# Fitting a nanobody to a ferric uptake regulator family protein

How do you grip a surface that mixes greasy side chains, charged groups and exposed backbone? That is the problem posed by this site on a ferric uptake regulator family protein from Priestia koreensis, where a helix lies beside strands and loops. Every structure and every shift in binding here is computed, with none measured in a laboratory.

The target, possibly one domain of the protein: MLKTKYLTYLKEKGCNCTPQRTMILSYLNDYGDTFISLRTMMKNIKKQNPHITYRTVQRNIYLFVEIGLLTTMIINGQEGFRLNL

The starting nanobody: QVQLQESGGGLVQAGGSLRLSCAASGHTFRLLVMGWFRQAPGKEREFVGAINIGEGIISYADSVKDRFTISRDNAKNTVYLEMNNLKPEDTAVYYCAALYLLKDSYGRPYFRDYWGQGTQVTVSS

Predicted starting complex, target first:
């Protein structure tokens, strides 16, 4: 279940809580404090949402980093992402 | 424009130590991560380690984890790679890299990486 604080934060930053954004955040919420690569996210998100594109997920991930909702790191030479709150 | 300047490379005997530094200058956009990569002749460039600028989280490649240390000078955009117990297989050109958050012409955020020219580290047996 996606925590209300993340949706509230998204709205405070002037961003709509679209179905795509909610789905991406719900997925990341299940990983807790683990950094997850975009490739791993795509692999799992496509299981439930086969039509979502890499570019759609990537754009939202970059937006979430910009507004402070996600933290990024380089893990084993690849970008990883984690919820900041 | 962002410029990265590495220094501290050179020739050292096996078991020795070197300290590399990398200073980032120029662009005022948000700096997210700084790190080190290396490339030996005839091999692909490989990850060495990185530091997240915001939280200070550090990550290392397994091959260097117990021998190399990354640190940062928060007063300047400078990171260091302290290399200890060096081995001949550590011989490579070491590159500093920085990941920035930028905006495109439509105001959409994206990542861009910048690279230094590289500094040679040679470990003799």

Residues are numbered sequentially along each chain, without an antibody numbering scheme. Every substitution is in the binder, and each mutant is built from and compared with the best design so far.

## 1. V33→R + S59→M

V33 in CDR1 rests against target I74, and S59 in CDR2 hydrogen-bonds to that residue's backbone. Say we engineer in both substitutions: gain, loss or no real change?

A large predicted loss, with no reliable binding arrangement. Two long side chains may crowd the strand, though we cannot separate their effects.

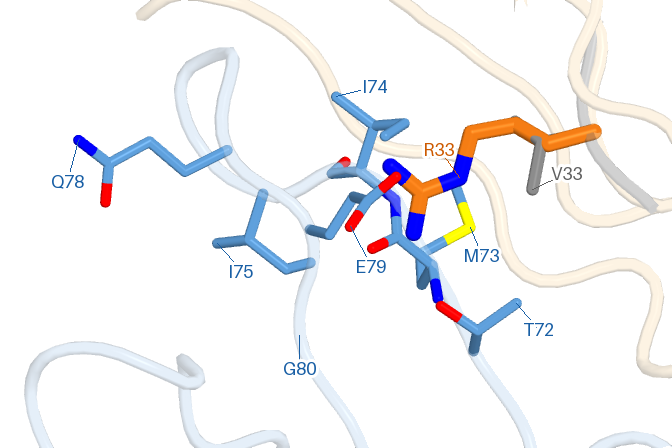
V33→R overlaid on the earlier pose near target M73, I74 and E79, with the old side chain gray, the new one orange and target residues blue. Here and below, any dashes link polar atoms that lie close in one sampled model; only those that persist from model to model count as bonds in the text.

## 2. F111→H

F111 in CDR3 touches target Y62, V65, T72, E79 and F81. Would you keep a histidine mutant or drop it?

Drop it; predicted binding suffers badly, and no convincing complex emerges. A smaller, polar ring probably suits this largely hydrophobic patch poorly.

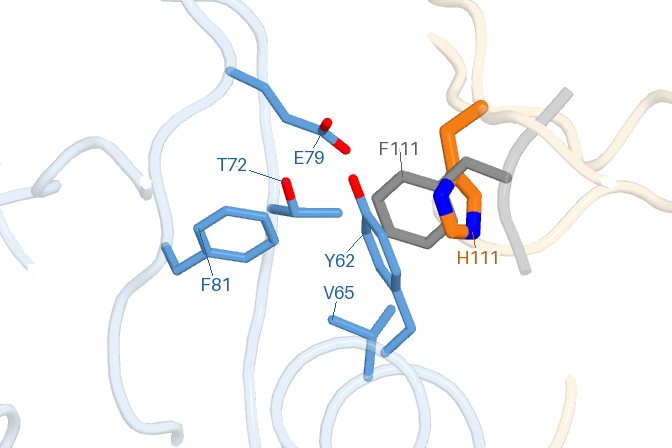
F111→H among target Y62, V65, T72 and F81.

## 3. S59→Y

Tyrosine replaces the serine bonded to the backbone of target I74. Keep or toss?

Toss; modelled binding is far worse, and the nanobody's placement becomes uncertain. Tyrosine has a hydroxyl too, but probably holds it too far out to make the same bond.

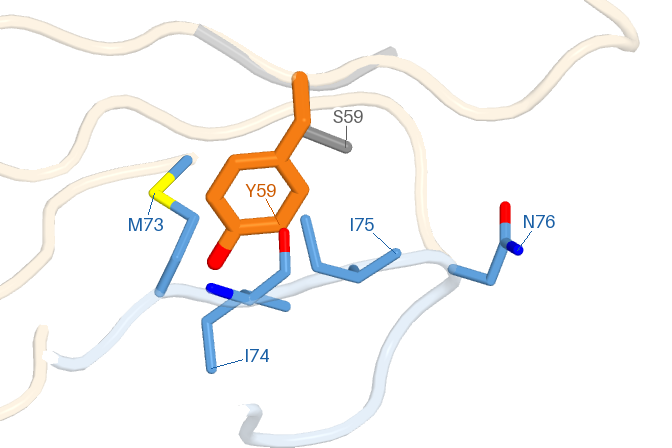
S59→Y overlaid on the earlier pose beside target M73 through N76.

## 4. R30→V + L99→I

R30 in CDR1 hydrogen-bonds to the backbone of target V65 and E66, while L99 in CDR3 leans on target E79. Does this pair make a weaker binder?

Yes, far weaker by prediction, with no dependable pose. Valine cannot supply arginine's side-chain hydrogen bonds, but the isoleucine may share the blame.

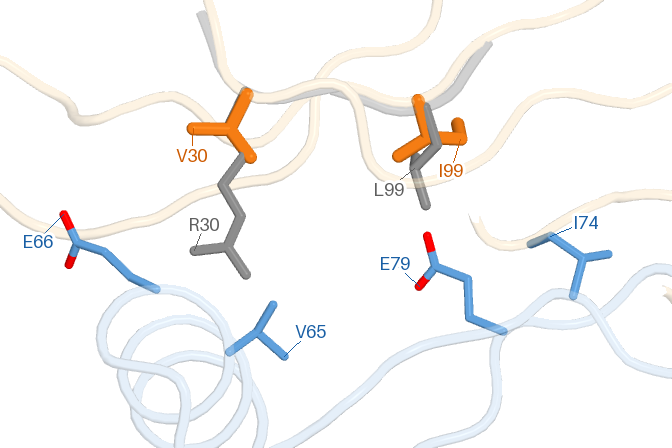
R30→V + L99→I overlaid on the earlier pose near target V65, E66, I74 and E79.

## 5. F111→Q

Suppose glutamine replaces the ring lying against target Y62, V65, T72, E79 and F81. Gain, loss or no change?

A large computed loss, leaving the complex poorly defined. A flexible, polar amide is probably a poor substitute for a broad nonpolar face.

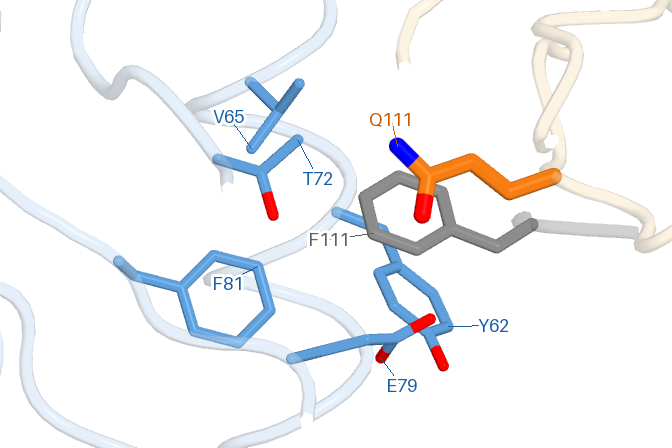
F111→Q among target Y62, V65, T72 and F81.

## 6. S59→T + Y110→T

S59 bonds to the backbone of target I74, and Y110 in CDR3 lies against target Y62. Would you keep a mutant with threonine at both?

Drop it; binding is expected to suffer greatly, and no trustworthy arrangement appears. A disturbed hydrogen bond, lost aromatic packing or both could be responsible.

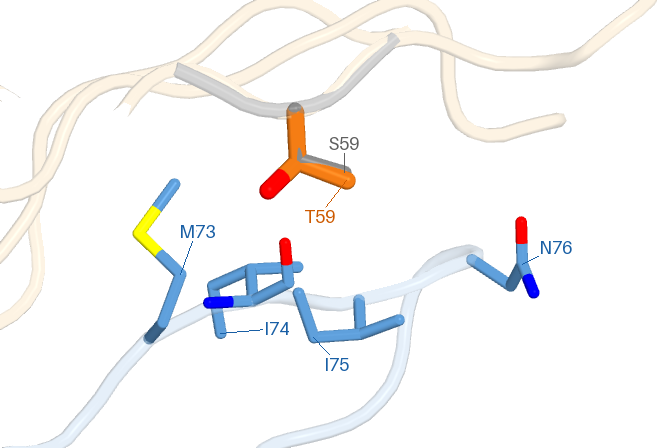
S59→T overlaid on the earlier pose beside target M73 through N76.

## 7. V33→Q

V33 offers only nonpolar contact to target I74. Glutamine in its place: keep or toss?

Keep; predicted binding improves, and this becomes the best design so far. Q33 touches target M73 and hydrogen-bonds to both the I74 backbone and E79. Binder I57 also gains contact with M73, while binder F111 loses E79. The amide probably helps by satisfying polar groups that valine could not.

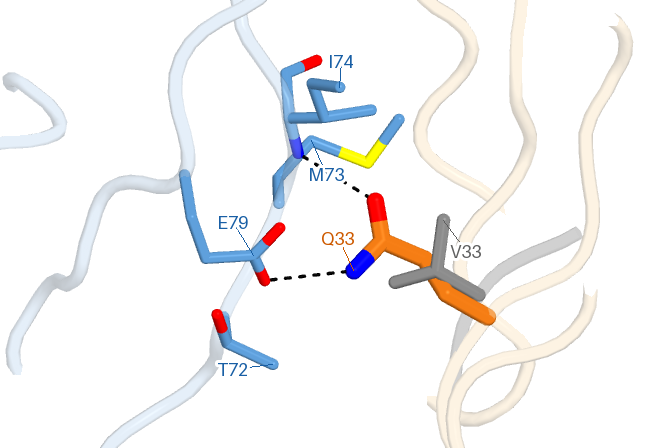
V33→Q beside target M73, I74 and E79.

## 8. F111→I

F111 now contacts target Y62, V65, T72 and F81. Does isoleucine weaken the binder?

Yes, the model has it weaker. I111 reaches only Y62, and binder Q33 loses its bond to target E79. Hydrophobicity alone seems insufficient without the ring's shape and reach.

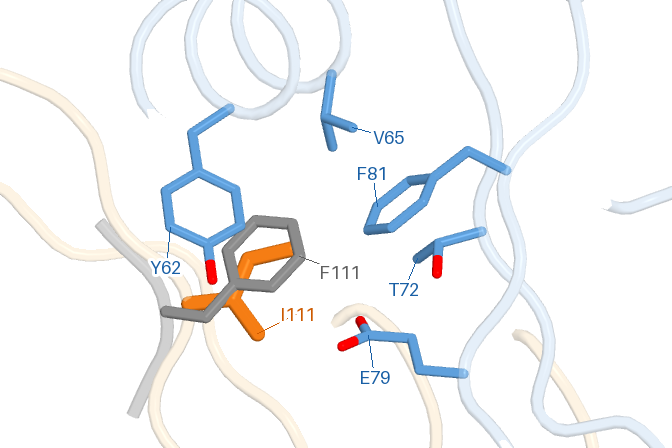
F111→I among target Y62, V65, T72 and F81.

## 9. K103→S + Y110→V

In CDR3, K103 forms a salt bridge with target E66, and Y110 touches target Y62. Say we shorten both: gain, loss or no change?

A large predicted loss, without a credible docked structure. The pair removes a charge and a ring facing the helix, and either might matter.

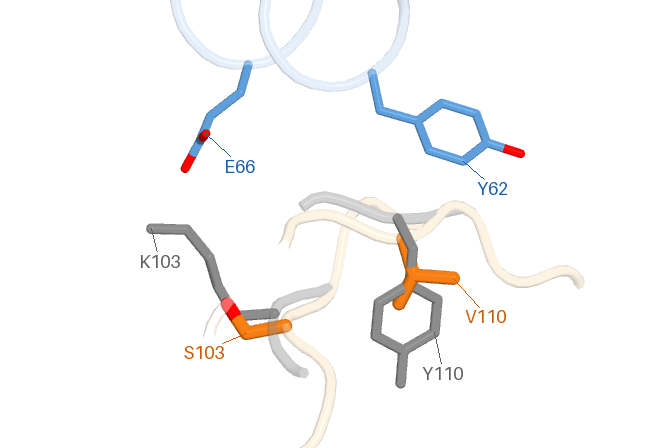
K103→S + Y110→V overlaid on the earlier pose near target Y62 and E66.

## 10. K103→P

Here only the lysine paired with target E66 changes. Would you keep the proline mutant?

Drop it; computed binding falls sharply, and the pose is unreliable. Like serine, proline cannot form the salt bridge, and it may also distort the loop.

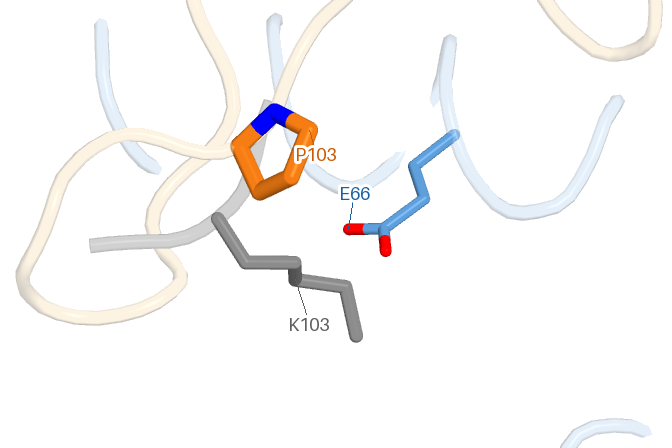
K103→P near target E66.

## 11. P109→W

P109 in CDR3 nestles against target Y62, L63 and E66. Tryptophan here: keep or toss?

Toss; modelled binding worsens greatly, with no clear way to dock. Proline's compact ring probably both fits the helix and shapes the loop, two jobs tryptophan would do poorly.

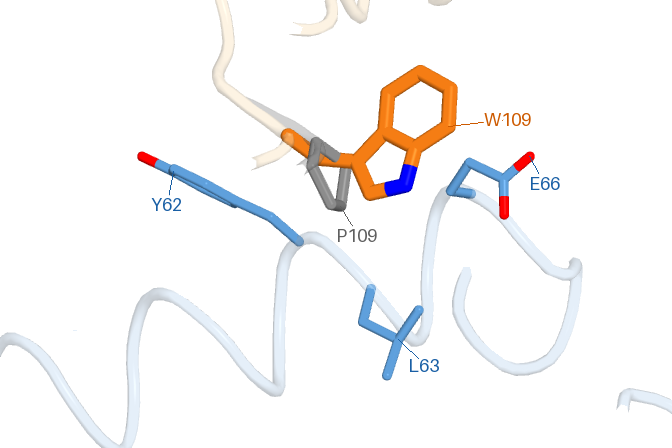
P109→W beside target Y62, L63 and E66.

## 12. L101→R

L101 in CDR3 rests on target E66. Does arginine make this a weaker binder?

Yes, much weaker in the prediction. R101 keeps the contact and adds a salt bridge with E66, but the nanobody sits differently. That one new charge pair apparently does not make up for the altered fit.

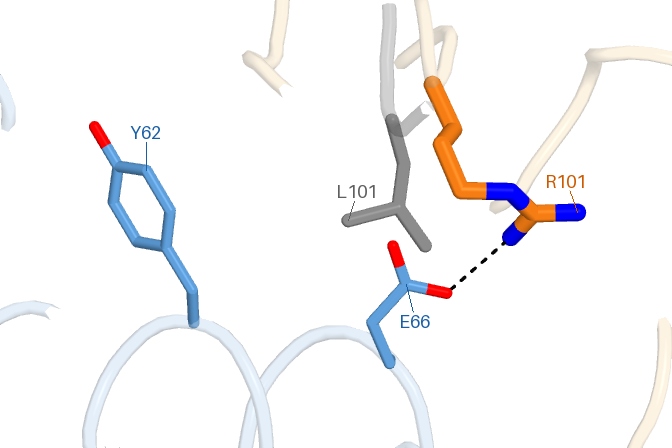
L101→R near target Y62 and E66.

## 13. S59→T

Say we change only the serine bonded to the backbone of target I74, adding one methyl group. Gain, loss or no change?

A large predicted loss. T59 loses the bond and merely grazes target M73 and I75. Binder Q33 lets go of target E79, P109 loses target L63, and contacts shift around binder F47 and F111. With methionine and tyrosine also appearing in poorer mutants, space here seems very tight.

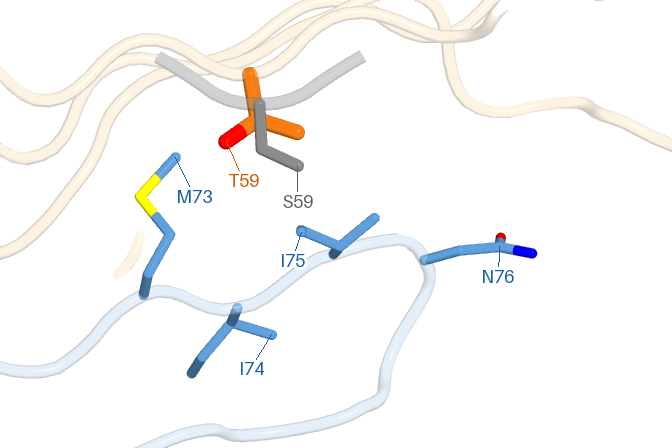
S59→T beside target M73 through N76.

## 14. Q33→V + E55→R

Q33 touches target M73 and bonds to I74 and E79. E55 in CDR2 touches target T71 and forms a salt bridge with R82. Keep this mutant or drop it?

Drop it; expected binding suffers severely, and no pose is convincing. Valine gives up the amide's bonds, while arginine probably repels R82, so both may contribute.

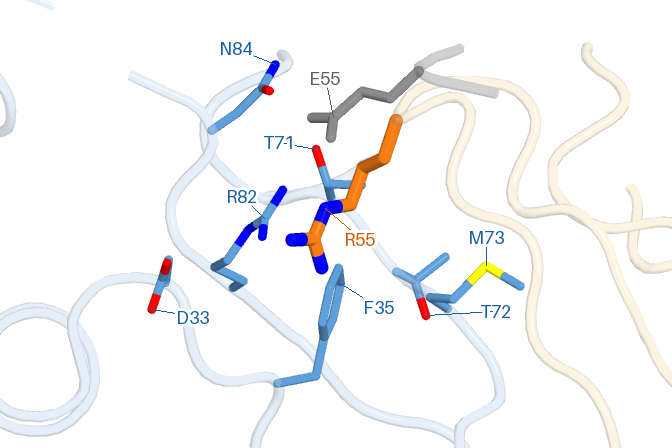
E55→R overlaid on the earlier pose near target F35, T71 and R82.

## 15. R108→E + D113→W

In CDR3, R108 sits close to the like charge of target R59, and D113 has no steady target contact. Keep or toss the pair?

Keep; computed binding improves, giving a new best design so far. E108 only brushes R59, and W113 only brushes target I74 and E79. Relief of repulsion is plausible, but these faint contacts explain little, and neither substitution is tested alone.

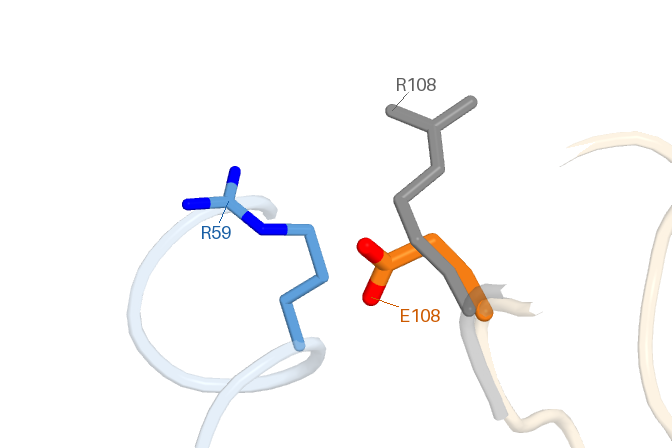
R108→E near target R59.

## 16. L32→V + P109→A

L32 in CDR1 contacts target V65 and T72, while P109 contacts target Y62, L63 and E66. Does trimming both weaken the binder?

Yes, greatly, according to the model. V32 hardly reaches T72, and A109 retains only Y62. Binder R30 gains packing against E66, apparently too little to offset the thinner contact.

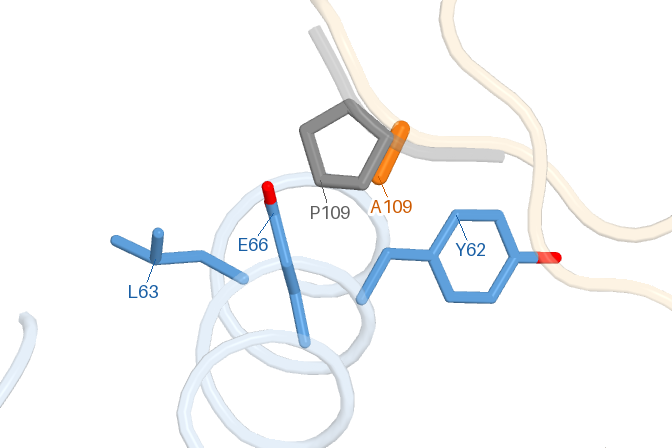
P109→A beside target Y62, L63 and E66.

## 17. F111→Y

Suppose we add a hydroxyl to the ring touching target Y62, V65, T72 and F81. Gain, loss or no change?

A large predicted loss. Y111 trades T72 for E79, binder Q33 loses its bond to E79, and binder Y110 parts from Y62. Accommodating the hydroxyl seems to unsettle the neighbours.

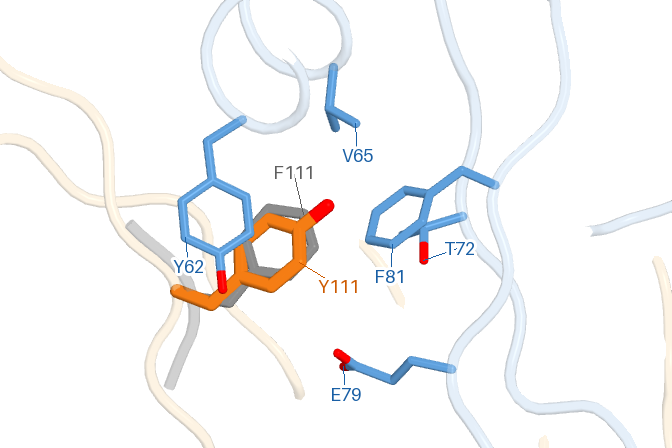
F111→Y among target Y62, V65, T72, E79 and F81.

## 18. Q33→Y + F111→A

Q33 touches target M73 and bonds to I74 and E79, while F111 covers target Y62, V65, T72 and F81. Would you keep this mutant?

Drop it; predicted binding is far worse. Y33 lies along T72, M73 and I74 without the hydrogen bonds, and A111 touches only Y62. Binder L101 and W113 gain contacts, but E55 loses its salt bridge and Y110 loses Y62. Either substitution could drive the decline.

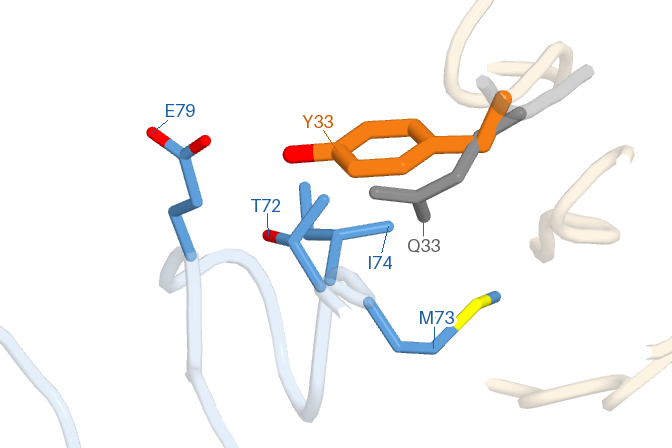
Q33→Y beside target T72, M73, I74 and E79.

## What this target wants

The best design overall is mutant 15, carrying V33→Q + R108→E + D113→W. It is predicted to bind far better than the starting nanobody, with a confidently modelled interface.

Its sequence: QVQLQESGGGLVQAGGSLRLSCAASGHTFRLLQMGWFRQAPGKEREFVGAINIGEGIISYADSVKDRFTISRDNAKNTVYLEMNNLKPEDTAVYYCAALYLLKDSYGEPYFRWYWGQGTQVTVSS

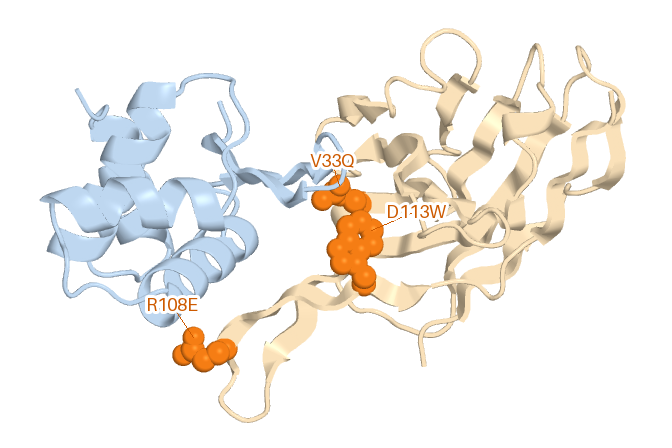
The final complex, with the target pale blue, the binder pale orange and side chains that differ from the start shown as orange spheres.

Along the target's strand, the predictions favor precisely sized polar groups: glutamine at binder position 33, bonding to the I74 backbone and E79, and serine at 59, also bonding to I74. Binder N52 bonds to the T72 backbone, and F37, F47 and I57 add packing, though none of these four is varied.

At the helix, they favor phenylalanine at binder 111, which none of its replacements matches, compact proline at 109, leucine at 101 and lysine at 103 facing target E66. Binder R30, L32, E55 and Y110 also look worth retaining, but change only in pairs. Likewise, E108 and W113 are supported only together.

The predictions argue against enlarging binder 59, making 111 smaller or more polar, and accepting a new salt bridge that shifts the whole pose. Placing a positive charge opposite target R59 or R82 also looks unfavorable, on less direct evidence.